Side-chain changes in a nanobody designed against a Synechococcus protein

The target is a putative conserved secreted protein from an unclassified Synechococcus, possibly a single domain of it.

Target sequence: MLALLASALVSLGEQDAWTNCLYNNKSIACRRQFLCTEAPCGVFKLEWIDGLSDVFTLQRPGVAKNVGFYSDSRGGEWMLRGYAGSFALKNLQNHNTIIFAMTLSQCRTSGLSDLCE

Starting nanobody, numbered sequentially along the chain: QVQLVESGGGSVQAGGSLRLSCAASGNILDGFAVGWFRQAPGKEREGVAALIPFIESPYYADSVKGRFTVSLDNAKNTVYLQMNSLKPEDTALYYCAAARKFPPDGMLRPEDYAYWGQGTQVTVSA

The predicted pose of the binder on its target:
Amino acid sequence: MLALLASALVSLGEQDAWTNCLYNNKSIACRRQFLCTEAPCGVFKLEWIDGLSDVFTLQRPGVAKNVGFYSDSRGGEWMLRGYAGSFALKNLQNHNTIIFAMTLSQCRTSGLSDLCE
Amino acid sequence: QVQLVESGGGSVQAGGSLRLSCAASGNILDGFAVGWFRQAPGKEREGVAALIPFIESPYYADSVKGRFTVSLDNAKNTVYLQMNSLKPEDTALYYCAAARKFPPDGMLRPEDYAYWGQGTQVTVSA
């Protein structure tokens, strides 16, 4: 049972391409890696072209339909909001911001598929 | 449908200030990127300033940084462009625009905006 679940955790988004992203309104390439076997996925890695990365884990859904609250691997708390395949993360402690986007087709097969529309 | 109405344009001498308003119908503060664009005679429309209300982090064209400020009034569902230290090259028809999708490299790209106001003229005399 657990061994099958572990092998089934291969990421849906392992083939996500590098795209332009904004970190604090500055351009930098990033990519997403979803760490679940099925959508919706509450755990994703955001990797930056400079080699840094972080893992975001859903803690609770937002009151608004297109919002979720995530923690990063260092105790940061973030609000994620999605619109039509584009996404904004706002750190609730230090106000850092991240914007990334997928095509609508990519979004619908991603771990964020419930936030694409 | 989102409707956008600009106001506050006019004529001013160089060094002066104007404040443009973009009053929006609907709930633009919940789901849109909002941008200010301008078009001078004989030139292409260019992005001036933009923000996403959710994150409140503004983005500016290099030519206006430090002189223009985009801001938001949630209670009035209105976005403002404060224009200070105006120069004759700021003379243009200014547009408010809104986009449902905000791709990271397109905050000031007119082609990414779907909803447009009618424009308000700003004229800066030497």

All structures and outcomes here are computed predictions, and none comes from an experiment.

The first mutant changes lysine 101 to arginine in the binder's CDR3, and predicted binding moves sharply upward. The lysine only grazes the target's Ala84, Ser86 and Met102, whereas the arginine hydrogen bonds to the backbone of Ala84 and Met102. Its broad guanidinium group probably bridges carbonyls that a lysine amine cannot span. Arg101 is carried forward.

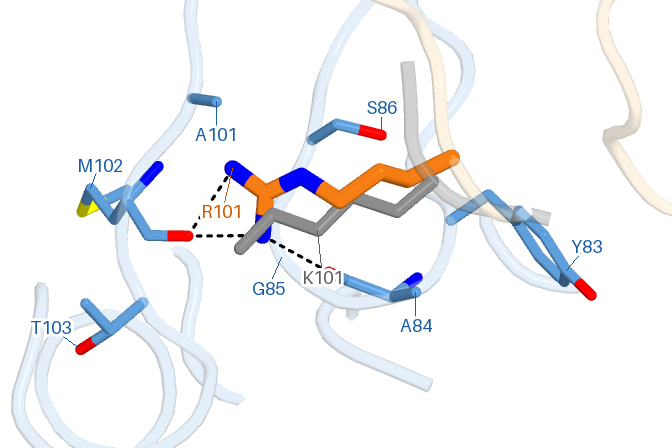
Lysine 101 to arginine near target Ala84, Ser86 and Met102, with the old side chain gray, the new one orange and target residues blue. The close-ups each come from a single predicted structure, whose polar contacts are dashed; the text counts only contacts that most of the models share.

Changing glutamate 56 to tyrosine, tyrosine 59 to asparagine and aspartate 105 to leucine is predicted to lower affinity greatly. In the best design so far, Tyr59 rests against target Asn25, Asp105 hydrogen bonds to target Asn20, and Glu56 brushes target Lys90. Leucine cannot make that side-chain bond, but the mutant has no reliable pose from which to assign blame.

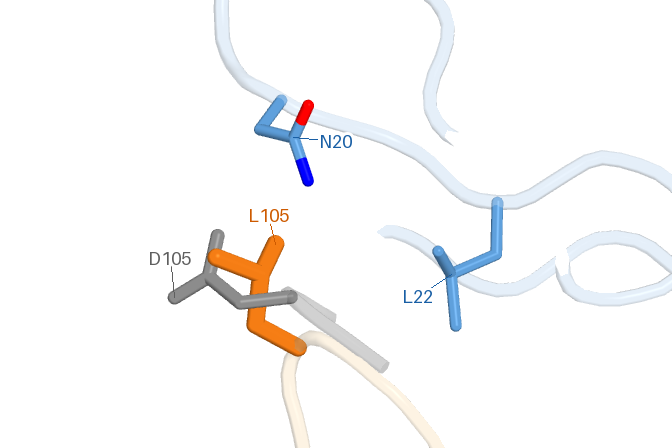
Aspartate 105 to leucine, overlaid on the earlier pose, with target Asn20 and Leu22.

With arginine 101 to alanine, the nanobody is expected to bind far more weakly. A methyl group cannot reach or hydrogen bond to the target backbone at Ala84 and Met102, and no dependable pose emerges, suggesting that the arginine anchors CDR3.

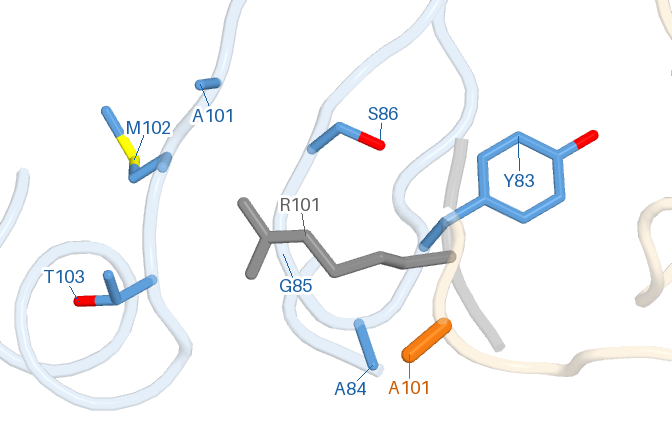
Arginine 101 to alanine, with target Ala84, Ser86 and Met102.

For tyrosine 59 to arginine, arginine 100 to glycine and methionine 107 to isoleucine, the predicted result is much worse. Arg59 replaces packing on target Asn25 with hydrogen bonds, while positions 100 and 107 lose their faint contacts. The binder shifts, gaining a backbone bond from Phe54 to target Lys90 but losing the bonds from Asp30 to target Arg81 and Arg101 to target Met102. The gains apparently do not repay that disturbance.

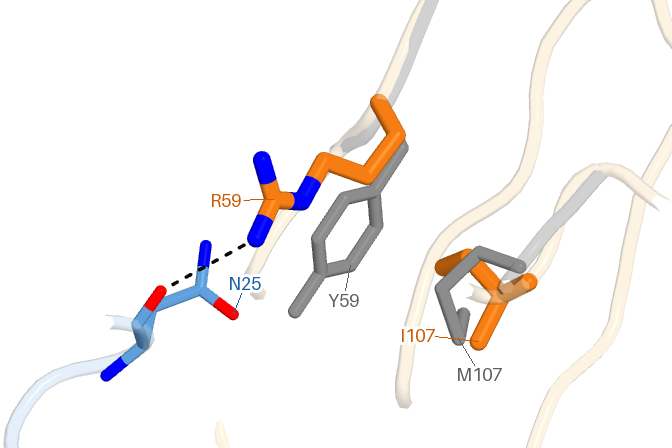
Tyrosine 59 to arginine and methionine 107 to isoleucine, with the old binder overlaid on the new pose and target Asn25 drawn.

Mutating leucine 29 to phenylalanine, phenylalanine 32 to isoleucine and isoleucine 55 to arginine sends modelled binding steeply downward. The original CDR1 residues make only glancing contact, but Ile55 sits against target Ala88 and Lys90. An arginine there may be repelled by the lysine, although the mutant's placement is too uncertain to tell.

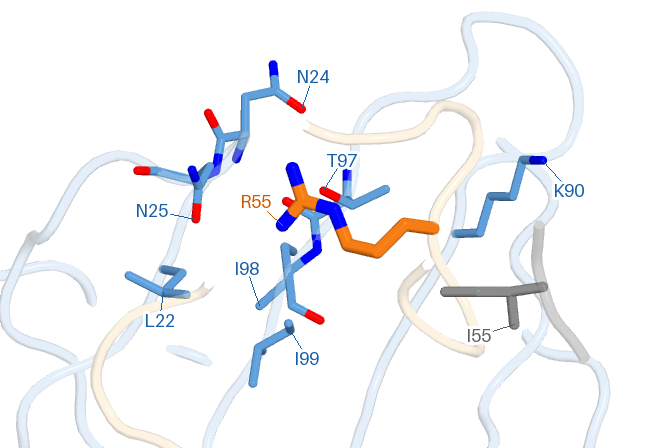
Isoleucine 55 to arginine, overlaid on the earlier pose, with target Lys90, Thr97 and Ile99.

Arginine 101 to leucine is predicted to be strongly affinity-lowering. Leucine offers more bulk than alanine but likewise has no side-chain donor for the target's Ala84 and Met102, and again no clear pose forms. The site seems to need reach and polarity together.

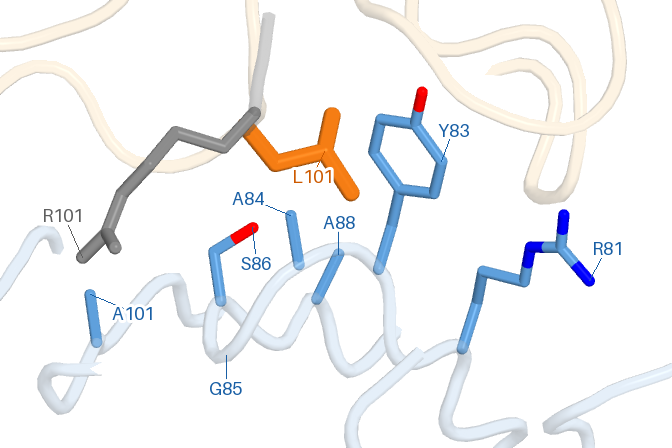
Arginine 101 to leucine, overlaid on the earlier pose, with target Tyr83, Ala84 and Ser86.

The mutant combining phenylalanine 54 to isoleucine, isoleucine 55 to glutamate and phenylalanine 102 to tyrosine is expected to bind far more weakly. Beforehand, Phe54 lies on target Val67, Met79 and Arg81, and Phe102 on target Tyr83, Ser86 and Ile99. Removing one ring and making the other two positions more polar plausibly spoils this packing, but there is no trustworthy pose to inspect.

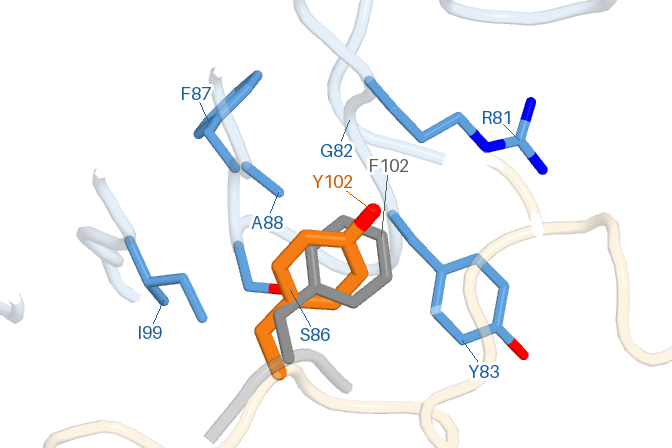
Phenylalanine 102 to tyrosine, overlaid on the earlier pose, with target Tyr83, Ser86 and Ile99.

For glycine 31 to aspartate, phenylalanine 54 to asparagine and glycine 106 to proline, the prediction is much worse. The two glycines have little or no target contact, whereas a small polar asparagine would poorly replace the ring lying on target Val67 and Met79. Proline may also constrain CDR3, and without a settled pose the effects cannot be separated.

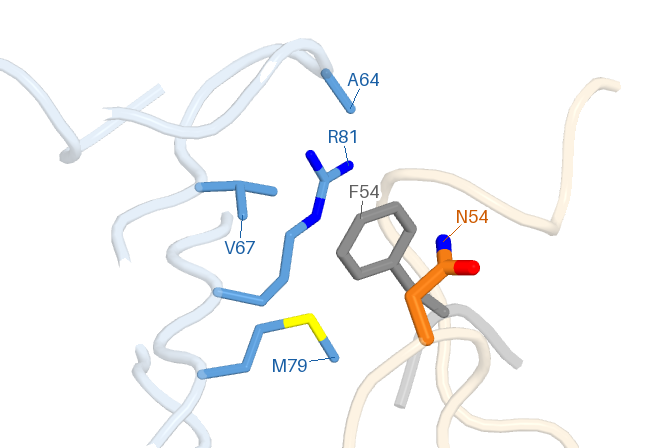
Phenylalanine 54 to asparagine, overlaid on the earlier pose, with target Val67, Met79 and Arg81.

With tyrosine 59 to leucine, arginine 101 to serine and proline 104 to alanine, predicted binding moves downward. Leu59 still touches target Asn25, and Ala104 keeps the backbone bond to target Asn20 but loses the proline's packing on target Ile99 and Ala101. Ser101 lacks the arginine's bonds, and the binder shifts, moving Phe102 from target Tyr83 and Ser86 to Leu22 and Ala101. Losing the arginine probably contributes.

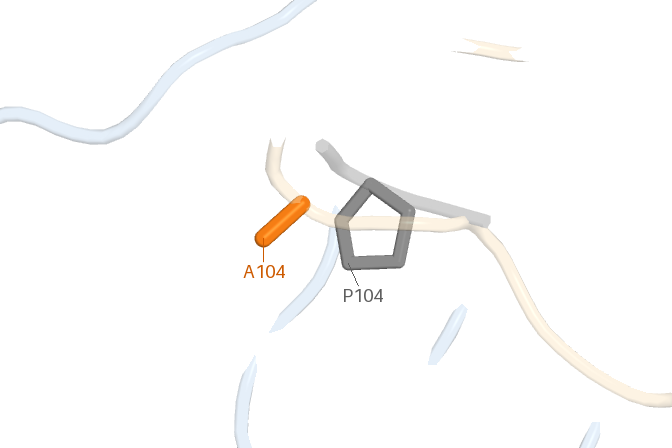
Proline 104 to alanine, with the old binder overlaid on the new pose and no target residue near enough to draw.

Together, glycine 31 to aspartate, phenylalanine 102 to isoleucine and proline 104 to serine are predicted to enhance affinity. Asp31 forms a salt bridge with target Arg81 and a hydrogen bond with target Asn66, where glycine had no side chain to offer. Ile102 preserves the phenylalanine's contacts, while Ser104 only skims the surface. The backbone bond from Asp30 moves from target Arg81 to Tyr83, and Phe54 gains contact with target Lys90. The charge pair is a plausible but unisolated cause, and all three mutations are carried forward.

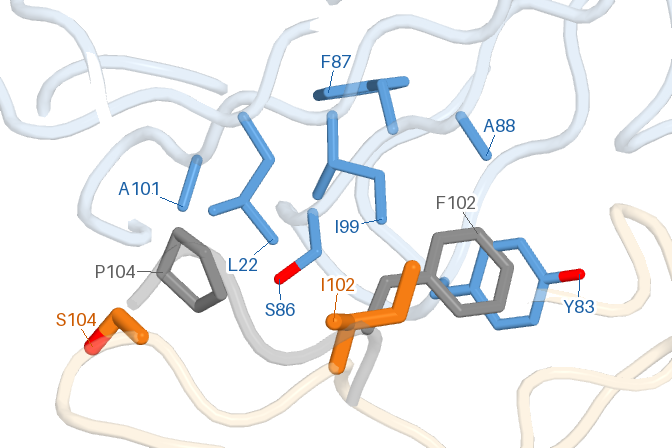
Phenylalanine 102 to isoleucine and proline 104 to serine, with target Tyr83, Ser86, Ile99 and Ala101.

The mutant with serine 57 to arginine, proline 110 to alanine and glutamate 111 to serine is expected to bind much more weakly than this new best design. Arg57 merely leans on target Asn25, to which the serine hydrogen bonded. Positions 110 and 111 have no lasting target contact, yet Arg101 loses its bonds to target Ala84 and Met102, and Ile102 its bond to target Ser86. They may therefore support the shape of CDR3.

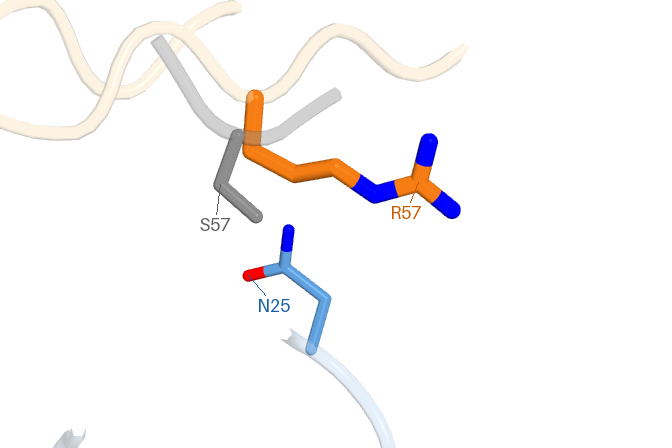
Serine 57 to arginine, with target Asn25.

For methionine 107 to isoleucine alone, the prediction is no real difference. Neither side chain engages the target steadily, and although Asp105 gains a hydrogen bond to target Asn20, the best design so far stands.

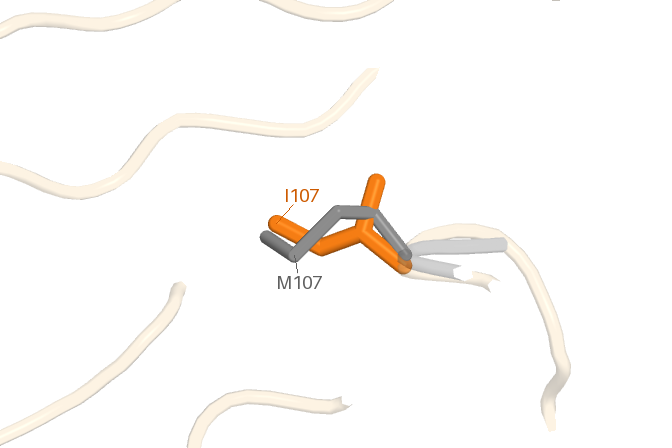
Methionine 107 to isoleucine, with no target residue near enough to draw.

Changing aspartate 31 to glutamate, isoleucine 52 to tyrosine and phenylalanine 54 to tyrosine drives predicted binding sharply downward. Each side chain grows, which could misalign the salt bridge to target Arg81 or crowd the surface around target Met79, Tyr83 and Ala88. No reliable pose is available to decide.

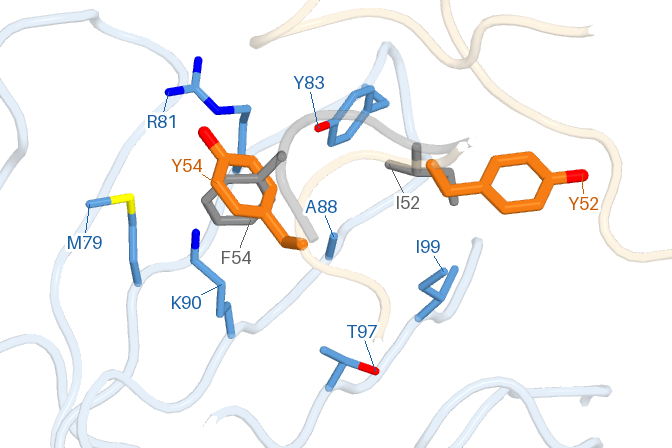
Phenylalanine 54 to tyrosine and isoleucine 52 to tyrosine, overlaid on the earlier pose, with target Met79, Arg81, Tyr83 and Ala88.

The combination of tyrosine 59 to serine, arginine 100 to tyrosine and arginine 101 to isoleucine is predicted to lower affinity greatly. Ser59 only grazes target Asn25, and Tyr100 finds no stable partner. Ile101 gives up the arginine's bonds and settles against target Tyr83 and Ile99 as the binder shifts. Asp31 loses target Asn66 and approaches the like-charged target Glu117, consistent with a binder that has slipped from its anchor.

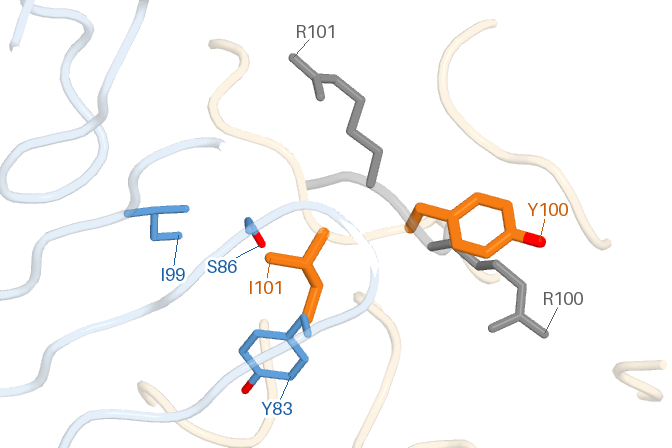
Arginine 101 to isoleucine and arginine 100 to tyrosine, with the old binder overlaid on the new pose and target Tyr83, Ser86 and Ile99 drawn.

With serine 57 to arginine, serine 104 to valine and methionine 107 to isoleucine, the nanobody is expected to bind more strongly. Arg57 now extends along target Asn24, Asn25 and Thr97, hydrogen bonding to Asn24, Thr97 and the backbone of His95. Val104 restores the backbone bond to target Asn20 and nestles against target Leu22 and Ala101, a nonpolar patch suited to its branched side chain. Ile107 remains out of contact, so the gain probably comes from the other two. The contrast with the earlier Arg57 mutant suggests that this arginine's value depends on the accompanying CDR3 residues. All three mutations are kept.

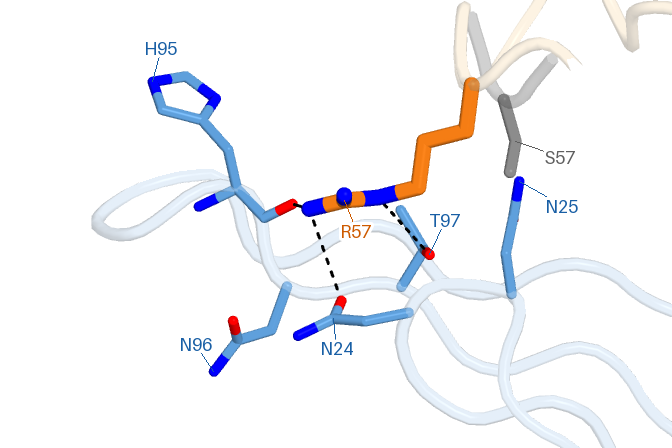
Serine 57 to arginine, with target Asn24, Asn25, His95 and Thr97.

For aspartate 30 to asparagine, phenylalanine 32 to valine and arginine 57 to leucine, the predicted result is much worse. Asn30 adds contact with target Arg81, and position 32 still only brushes target Tyr83. Leu57 retains packing on target Asn25 but none of the arginine's hydrogen bonds, and neighboring Pro58 and Tyr59 also lose contacts. This loosening of CDR2 is the likeliest explanation.

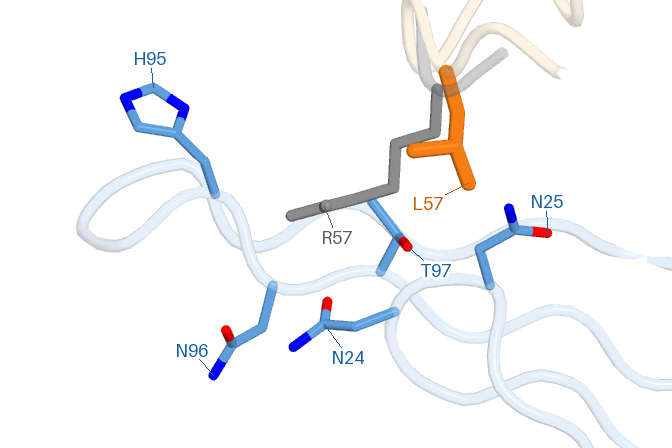
Arginine 57 to leucine, with target Asn24, Asn25, His95 and Thr97.

Phenylalanine 54 to tyrosine alone turns predicted binding steeply downward. The phenyl ring sits among target Met79, Arg81, Ala88 and Lys90, and adding just a hydroxyl leaves no credible pose. The site probably lacks either room or a partner for that group.

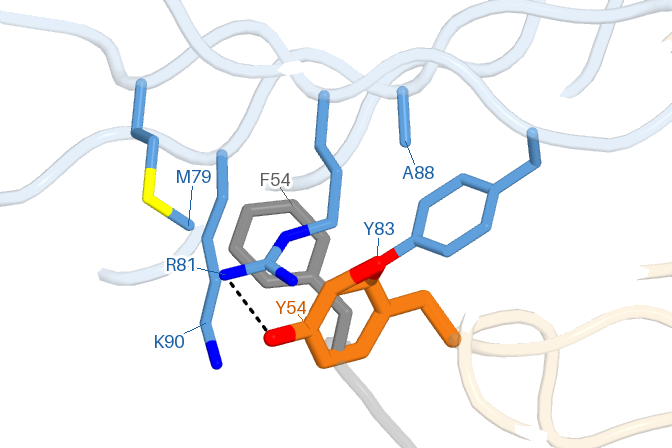
Phenylalanine 54 to tyrosine, with target Met79, Arg81, Ala88 and Lys90.

The best design overall carries Asp31, Arg57, Arg101, Ile102, Val104 and Ile107. Its interface is modelled with confidence, and it is predicted to bind far better than the starting nanobody.

Final sequence: QVQLVESGGGSVQAGGSLRLSCAASGNILDDFAVGWFRQAPGKEREGVAALIPFIERPYYADSVKGRFTVSLDNAKNTVYLQMNSLKPEDTALYYCAAARRIPVDGILRPEDYAYWGQGTQVTVSA

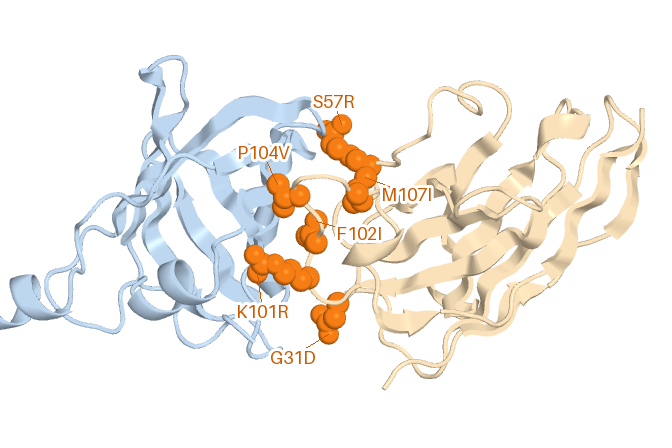
The final complex, with the target pale blue, the binder pale orange and side chains that differ from the start shown as orange spheres.

Against this target, the predictions favor a nonpolar center bordered by long or charged polar side chains. Single mutations give the firmest support to arginine at binder position 101, reaching the target backbone at Ala84 and Met102, and to phenylalanine at 54, beside target Met79 and Ala88. Combined mutations support aspartate at 31 facing target Arg81, arginine at 57 along target Asn24 and Thr97, isoleucine or phenylalanine at 102 against target Tyr83 and Ile99, and valine at 104 against target Leu22 and Ala101. Position 107 accepts methionine or isoleucine. The predictions disfavor shorter or nonpolar residues at 101 and a hydroxyl on the ring at 54. Less certainly, they advise against a charge at 55, replacing Tyr59, or altering Pro110 and Glu111, which may shape CDR3 without touching the target.